Client: The target is an HNH nuclease domain-containing protein from Bacillus.

Target sequence: MNEQWKQFGQSAKRKYYISPQGNVKSISTVTGIERHMKLYLDKDGYHYYTVNNKSYRVNRLVAQAYIPNVYNKPFVNHIDLNRINNNVDNLEWVTHSENMKHSYKHRKLKQLQN

Starting minibinder: MEEIEALIRSLLEGADSLTEEQVDEIARRVIEEVREEVPGAPEEALERLLEEIKEDLRNLPSPISRQDVMFYAKDAARAFVRAARAQ

Computed backbone of the complex, before any changes:
């Protein structure tokens, strides 16, 4: 898979892009100067970034850009339950019910392992 | 001179967020460092850079962290200086 970047936001002077690996970069609309942005961590342990007073969780940015959501599911789950692993192959669109089942299954498997 | 680091350190003692006054003060001090590193930088370019620094600082979450403030106070300026020196 080639490295891809899709625009998810814009300020007056910069365009902001998301990659399938969960990286964020910005590019000046005037100079073309590229910056790789350091992501913020919210209190629940999710990566996010803010542009023009709008906050974007990185998992949703990646999923919206790179994972078709033909059934219009409302949530994005981290398959390995690591909330900062926002690689596209670790993300899936889920319902609330599916998300709860995944969390329970993970706890059950962990208990059975020791 | 490490005036910016000392300013940031004093701000984080008991602070939840940066005020617009603090954002302006930090950004303006960073611009003065850029003037020294890139003598002759056009004023229009420095004004755009000033606004980029302020944007980054305004985007910081509450409660602010020293690490994020120190990073974003200078990130846009470092990119500017690198680009100017590569040309």
């Amino acid at each position: 898979m080639n490295e891809q970047w899709k625009q998810f936001g814009q300020s007056a002077k910069r365009k902001y892009y998301i990659s399938p690996q969960g990286n964020v970069k910005s590019i000046s609309t005037v100079t073309g100067i590229e910056r790789h942005m350091k992501l913020y961590l919210d209190k629940d342990g999710y990566h996010y970034y803010t542009v023009n007073n709008k906050s974007y969780r990185v998992n949703r940015l990646v999923a919206q850009a790179y994972i078709p959501n033909v059934y219009n599911k409302p949530f994005v789950n981290h398959i390995d339950l690591n909330r900062i692993n926002n690689n596209v192959d670790n993300l899936e669109w889920v319902t609330h019910s599916e998300n709860m089942k995944h969390s329970y299954k993970h706890r059950k498997l962990k208990q059975l392992q020791n | 001179m490490e005036e910016i680091e000392a300013l940031i350190r004093s701000l984080l003692e008991g602070a939840d967020s940066l005020t617009e006054e603090q954002v302006d003060e930090i950004a303006r001090r960073v611009i003065e460092e850029v003037r020294e590193e890139v003598p002759g930088a056009p004023e229009e370019a420095l004004e755009r850079l000033l606004e980029e620094i302020k944007e980054d600082l305004r985007n910081l979450p509450s409660p602010i962290s020293r690490q994020d403030v120190m990073f974003y106070a200078k990130d846009a300026a470092r990119a500017f200086v690198r680009a100017a020196r590569a040309q």

Consultant: All structures and outcomes here are computed predictions, and none has been confirmed by experiment.

Client: With the starting binder as the reference, what do R48Q, E55K and L60I do together?

Consultant: Computed binding goes down. On binder helix 3, Arg48 rests against target Val30, and Glu55 hydrogen-bonds to target Ser11 and Tyr16. Leu60, in the following loop, touches target Tyr40. The candidate has no reliable placement, and the blame can't be divided among its mutations.

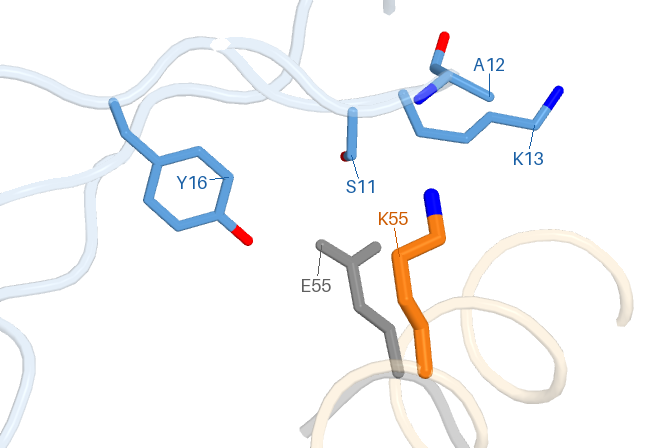
E55K overlaid on the reference pose, with the old side chain gray, the new one orange, and target Ser11, Ala12, Lys13 and Tyr16 blue. Here and below, any dashes link polar atoms that lie close in one sampled model; a bond that most other predictions lack is treated as absent in the text.

Client: What about A76G, on helix 4?

Consultant: It is expected to be a weaker binder. The binder's Ala76 lies against target Arg35, and with glycine the docking is uncertain. Losing the methyl group or loosening the helix may matter in this sequence.

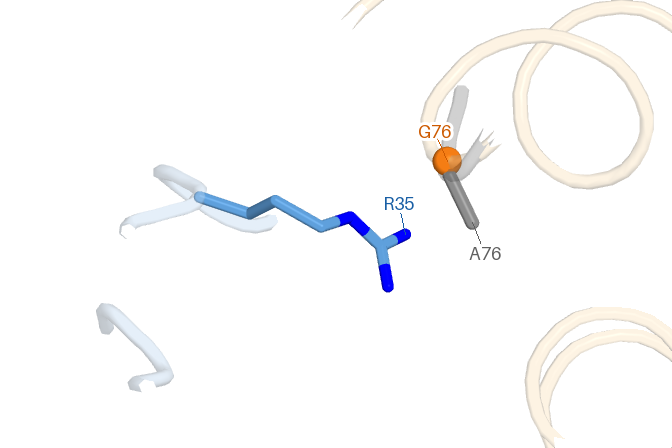
A76G on the reference pose, beside target Arg35.

Client: And D68F, on the same helix?

Consultant: That lowers computed binding. The binder's Asp68 forms a salt bridge with target Lys38 and touches target Tyr40. Phenylalanine could in principle stack with the tyrosine, but no dependable arrangement emerges, suggesting that the acid suits this spot better.

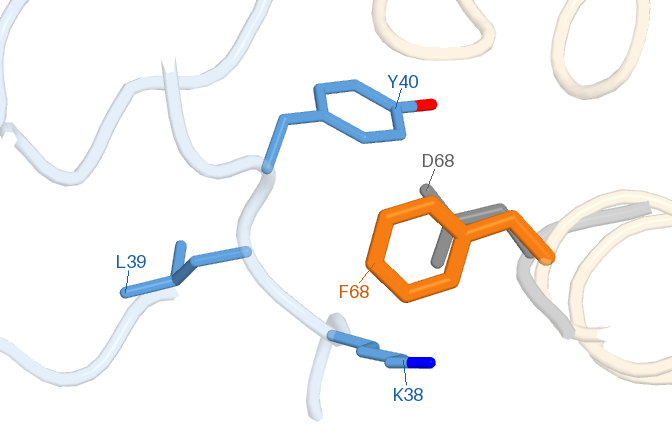
D68F on the reference pose, with target Lys38, Leu39 and Tyr40.

Client: How does E52Q fare?

Consultant: Predicted binding falls. Glu52, on binder helix 3, lies along target Arg14 and forms salt bridges with it and target Arg35. Glutamine has a similar shape but is neutral, so charge probably matters, though the new contacts are unresolved.

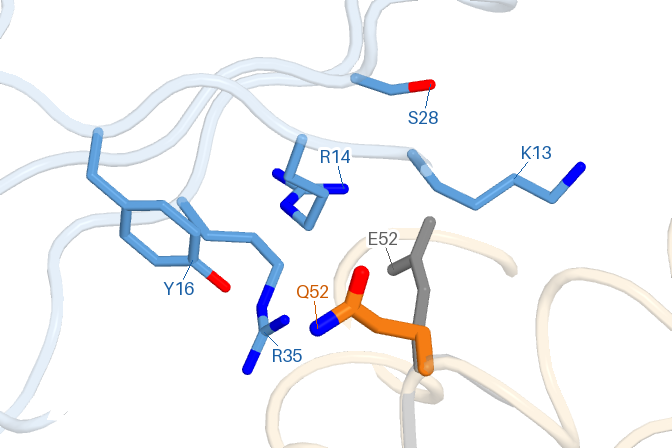
E52Q on the reference pose, among target Lys13, Arg14, Tyr16, Ser28 and Arg35.

Client: What if it is E52A instead?

Consultant: Computed binding goes down here too. Alanine can form neither salt bridge, and the complex is poorly defined. The missing carboxylate is the likely common cause.

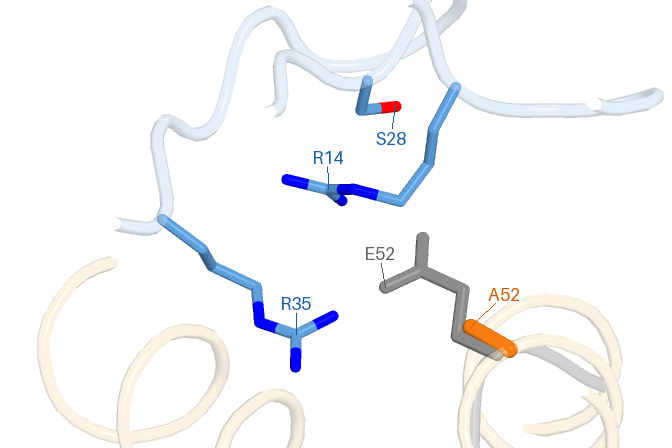
E52A on the reference pose, facing target Arg14, Ser28 and Arg35.

Client: What comes of combining R48Q, E55H and D56Q?

Consultant: The expected result is a weaker binder. Besides changing the residues that meet target Val30, Ser11 and Tyr16, it removes the charge pairing binder Asp56 with target Arg35. No trustworthy contacts are available for comparison. Stripping acids from helix 3 plausibly hurts, but no mutation is isolated.

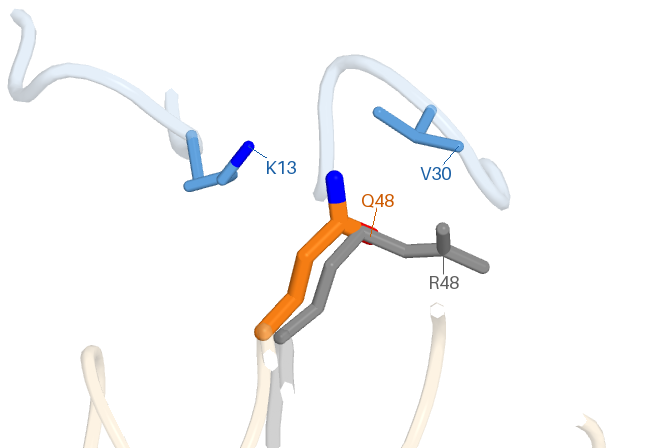
R48Q on the reference pose, near target Lys13 and Val30.

Client: And E55M alone?

Consultant: Modelled binding drops. Methionine can't reproduce the glutamate's hydrogen bonds to target Ser11 and Tyr16, and the binder's position becomes doubtful. Either polarity or negative charge may be what is missed.

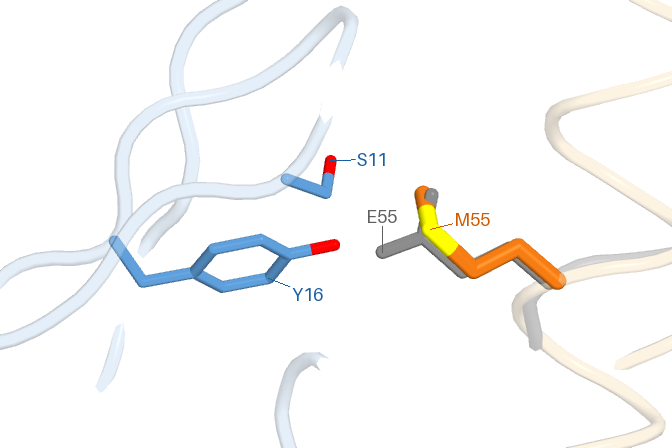
E55M on the reference pose, with target Ser11 and Tyr16.

Client: What does D75E do?

Consultant: It takes computed binding down. Asp75, on binder helix 4, makes a salt bridge with target Arg35. Glutamate keeps the charge yet yields no convincing complex, so its extra length may fit poorly.

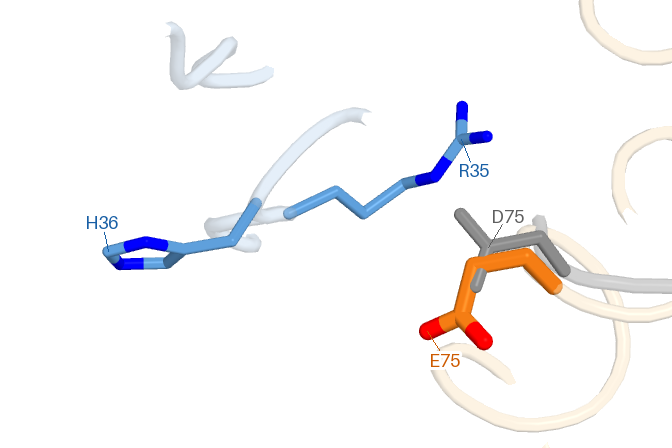
D75E on the reference pose, next to target Arg35 and His36.

Client: How about N59M?

Consultant: This candidate is expected to bind more weakly. Asn59, on binder helix 3, hydrogen-bonds to the backbone of target Thr50. Where methionine would sit is unclear, but its lack of a polar amide may explain the loss.

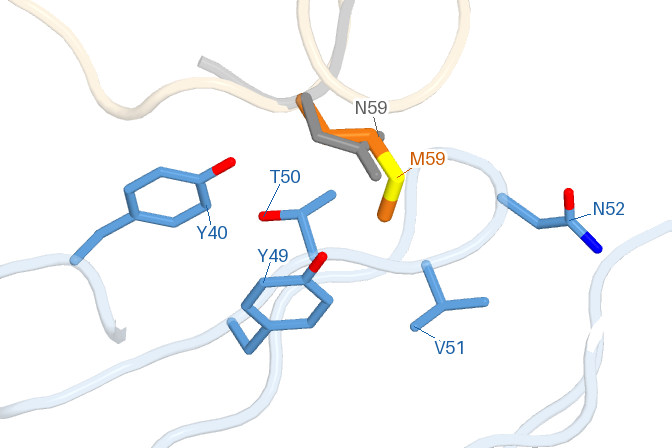
N59M on the reference pose, with target Tyr40, Tyr49, Thr50, Val51 and Asn52.

Client: And D56P?

Consultant: Computed binding declines, so the starting design remains the reference. Proline gives up the salt bridge to target Arg35 and tends to break helices. Either could explain why no clear binding mode appears.

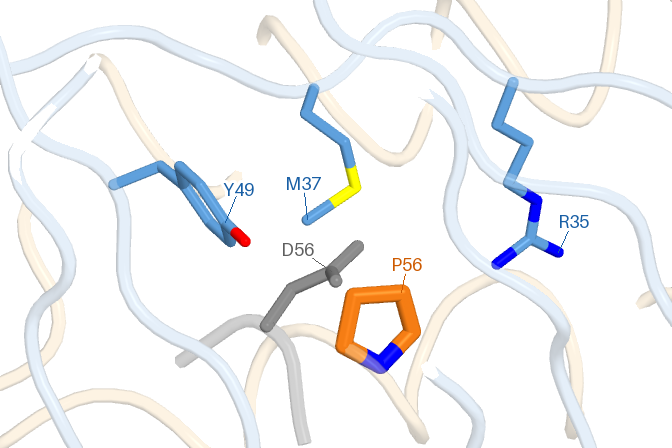
D56P with target Arg35, Met37 and Tyr49.

Client: What happens with R48E?

Consultant: Computed binding goes up sharply, and this becomes the reference. Glutamate keeps the arginine's contact with target Val30 and adds a salt bridge to target Lys13. Reversing a positive charge beside that lysine probably turns repulsion into attraction. Elsewhere, binder Asp75 now nestles against target Arg35, while binder Leu60 loses its contact with target Tyr40.

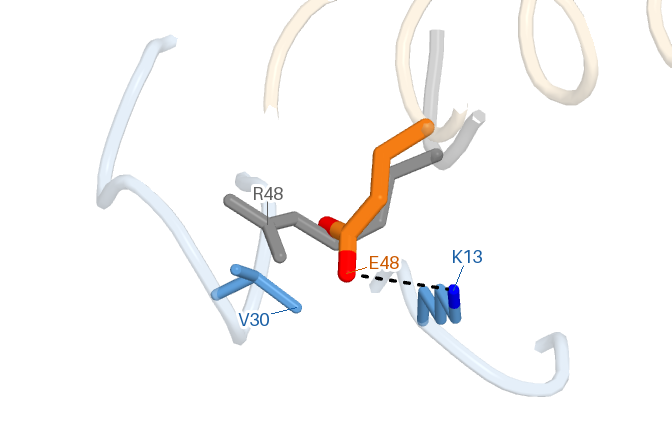
R48E with target Lys13 and Val30.

Client: Starting from there, what does F71E give?

Consultant: A much weaker binder is expected. Phe71, on binder helix 4, leans on target Lys38. Glutamate might seem a natural partner for lysine, but the candidate can't be placed with confidence. The ring's contact with the lysine's hydrocarbon stem seems worth more than another charge.

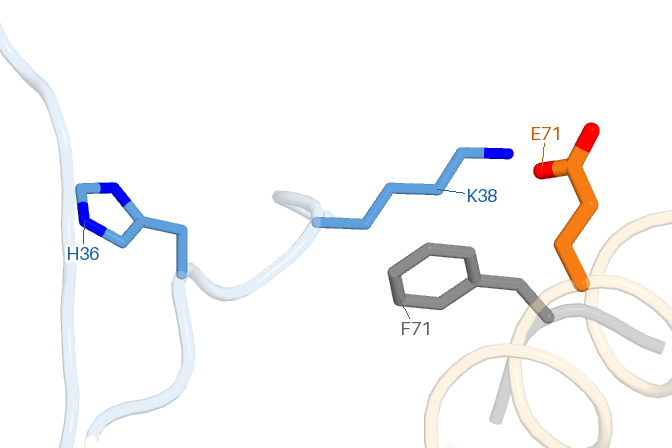
F71E on the reference pose, beside target His36 and Lys38.

Client: What about E52Y, N59R and Q67D together?

Consultant: Computed binding falls steeply. In the reference, binder Asn59 only grazes target Tyr40 and Thr50, and Gln67 on binder helix 4 hardly reaches target Lys38, whereas binder Glu52 pairs with target Arg14 and Arg35. Losing that acid is my main suspect, given the earlier single mutations, but the changes come together and their geometry is uncertain.

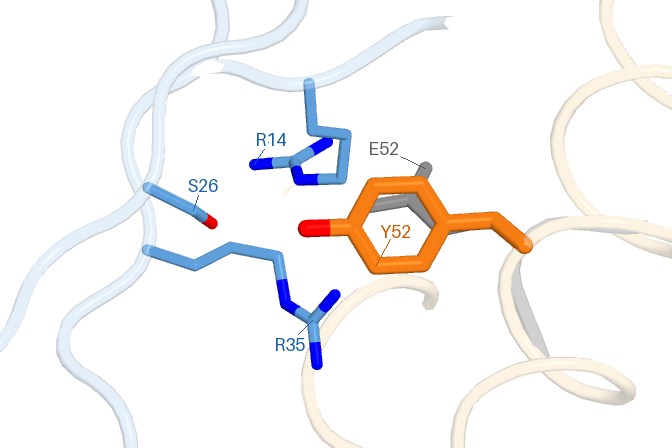
E52Y on the reference pose, with target Arg14, Ser26 and Arg35.

Client: And I64H, in the loop before helix 4?

Consultant: It is expected to be a stronger binder, and it joins R48E in the reference. Neither isoleucine nor histidine touches the target consistently, so direct contact doesn't explain the gain. However, binder Glu55 and Asp56 gain salt bridges to target Arg14, and binder Leu60 returns to target Tyr40. The loop may influence how helix 3 settles.

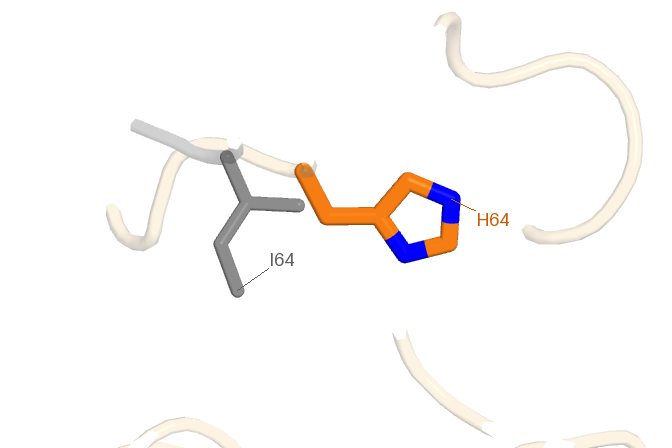
I64H, with no target residue near enough to be drawn.

Client: What do A27L, S65A and A76G do to that reference?

Consultant: Computed binding goes up, and all three are carried forward. Binder positions 27, on helix 2, and 65, in the loop, make no lasting target contact before or after. Gly76 merely brushes target Arg35, where alanine sits snugly.

Elsewhere, binder Glu48 gains contact with target Thr31. Binder Glu52 swaps its salt bridge with target Arg14 for a hydrogen bond from its own backbone, and adds a hydrogen bond to target Ser28. Binder Glu55 loses its bonds to target Ser11 and Tyr16. This suggests a small repositioning that can't be credited to any one mutation. A76G alone lowers predicted binding in the starting design, so its cost may depend on context or be outweighed here.

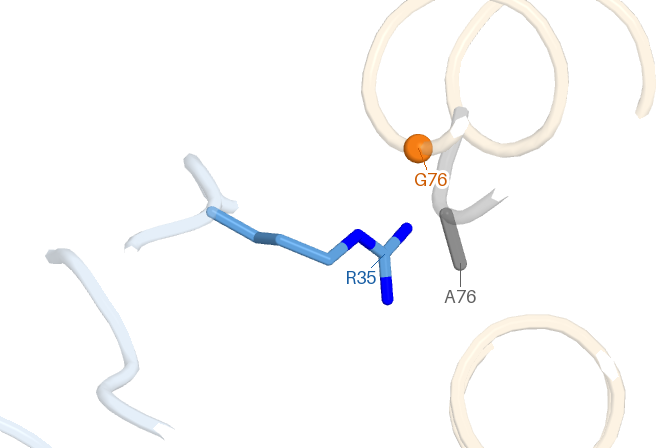
A76G with target Arg35.

Client: How does D56L compare?

Consultant: Computed binding goes far down. The binder's Asp56 now bridges target Arg14 and Arg35. Leucine offers those charges only a greasy surface, which probably explains the lack of a well-defined complex.

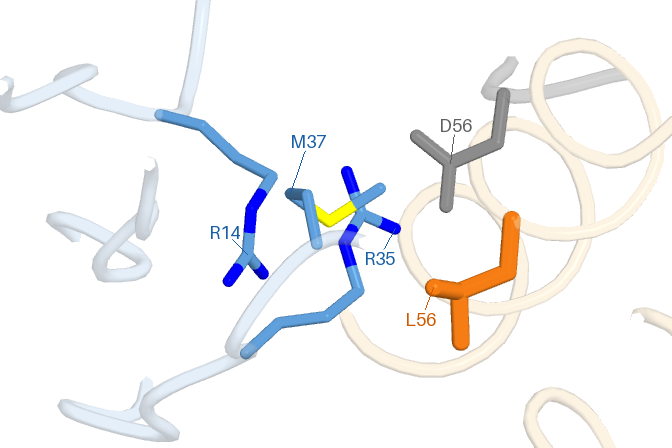
D56L with target Arg14, Arg35 and Met37.

Client: And E52P?

Consultant: That is expected to be a far weaker binder. Binder Glu52 lies against target Arg14 and Arg35, with hydrogen bonds to Arg14 and Ser28 and a salt bridge to Arg35. Proline removes the acid and may kink helix 3, and no credible docking remains.

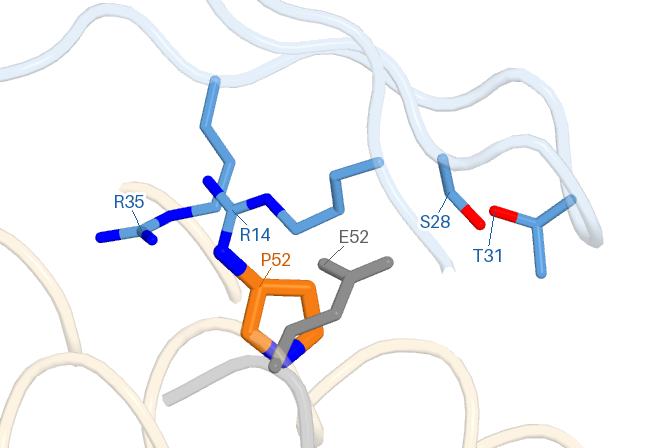
E52P with target Arg14, Ser28, Thr31 and Arg35.

Client: Which design comes out best overall?

Consultant: The one carrying A27L, R48E, I64H, S65A and A76G. Its computed binding is far above the starting design's, and its interface is confidently predicted.

Final sequence: MEEIEALIRSLLEGADSLTEEQVDEILRRVIEEVREEVPGAPEEALEELLEEIKEDLRNLPSPHARQDVMFYAKDGARAFVRAARAQ

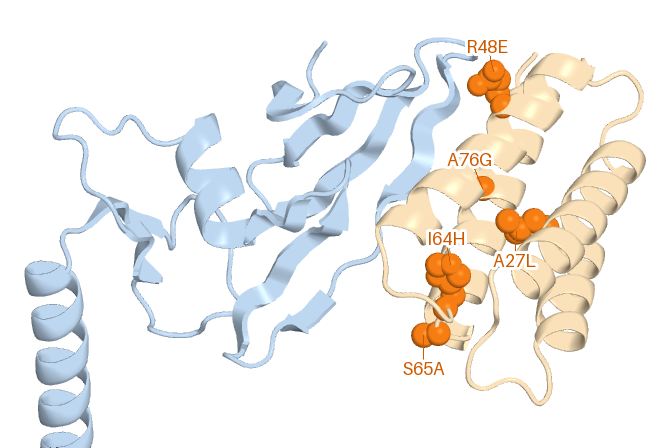
The whole final complex, with the target pale blue, the binder pale orange and side chains that differ from the start as orange spheres.

Client: So what does this target want from a binder?

Consultant: The predictions favor an acidic face on helix 3 against the target's basic residues. Binder Glu48 pairs with target Lys13, Glu52 with target Arg35, Glu55 with target Arg14, and Asp56 with both arginines. On helix 4 they favor short acids, with Asp68 meeting target Lys38 and Asp75 meeting target Arg35.

Nonpolar contacts surround those charges. The binder's aromatic Phe71 and Tyr72 cover target Met37 and Lys38, its Leu60 meets target Tyr40 and Thr50, and its Phe80 and Ala83 touch target Ile33, although of these only Phe71 is mutated on its own. Binder Asn59 supplies a polar amide, which ends up hydrogen-bonding to the backbone of target Asn53. Positions without steady contact can matter too, as binder His64 shows.

The predictions disfavor neutralizing the binder's interface acids, lengthening Asp75, replacing Asn59 with methionine, trading the Phe71 ring for an acid, and putting proline at 52 or 56.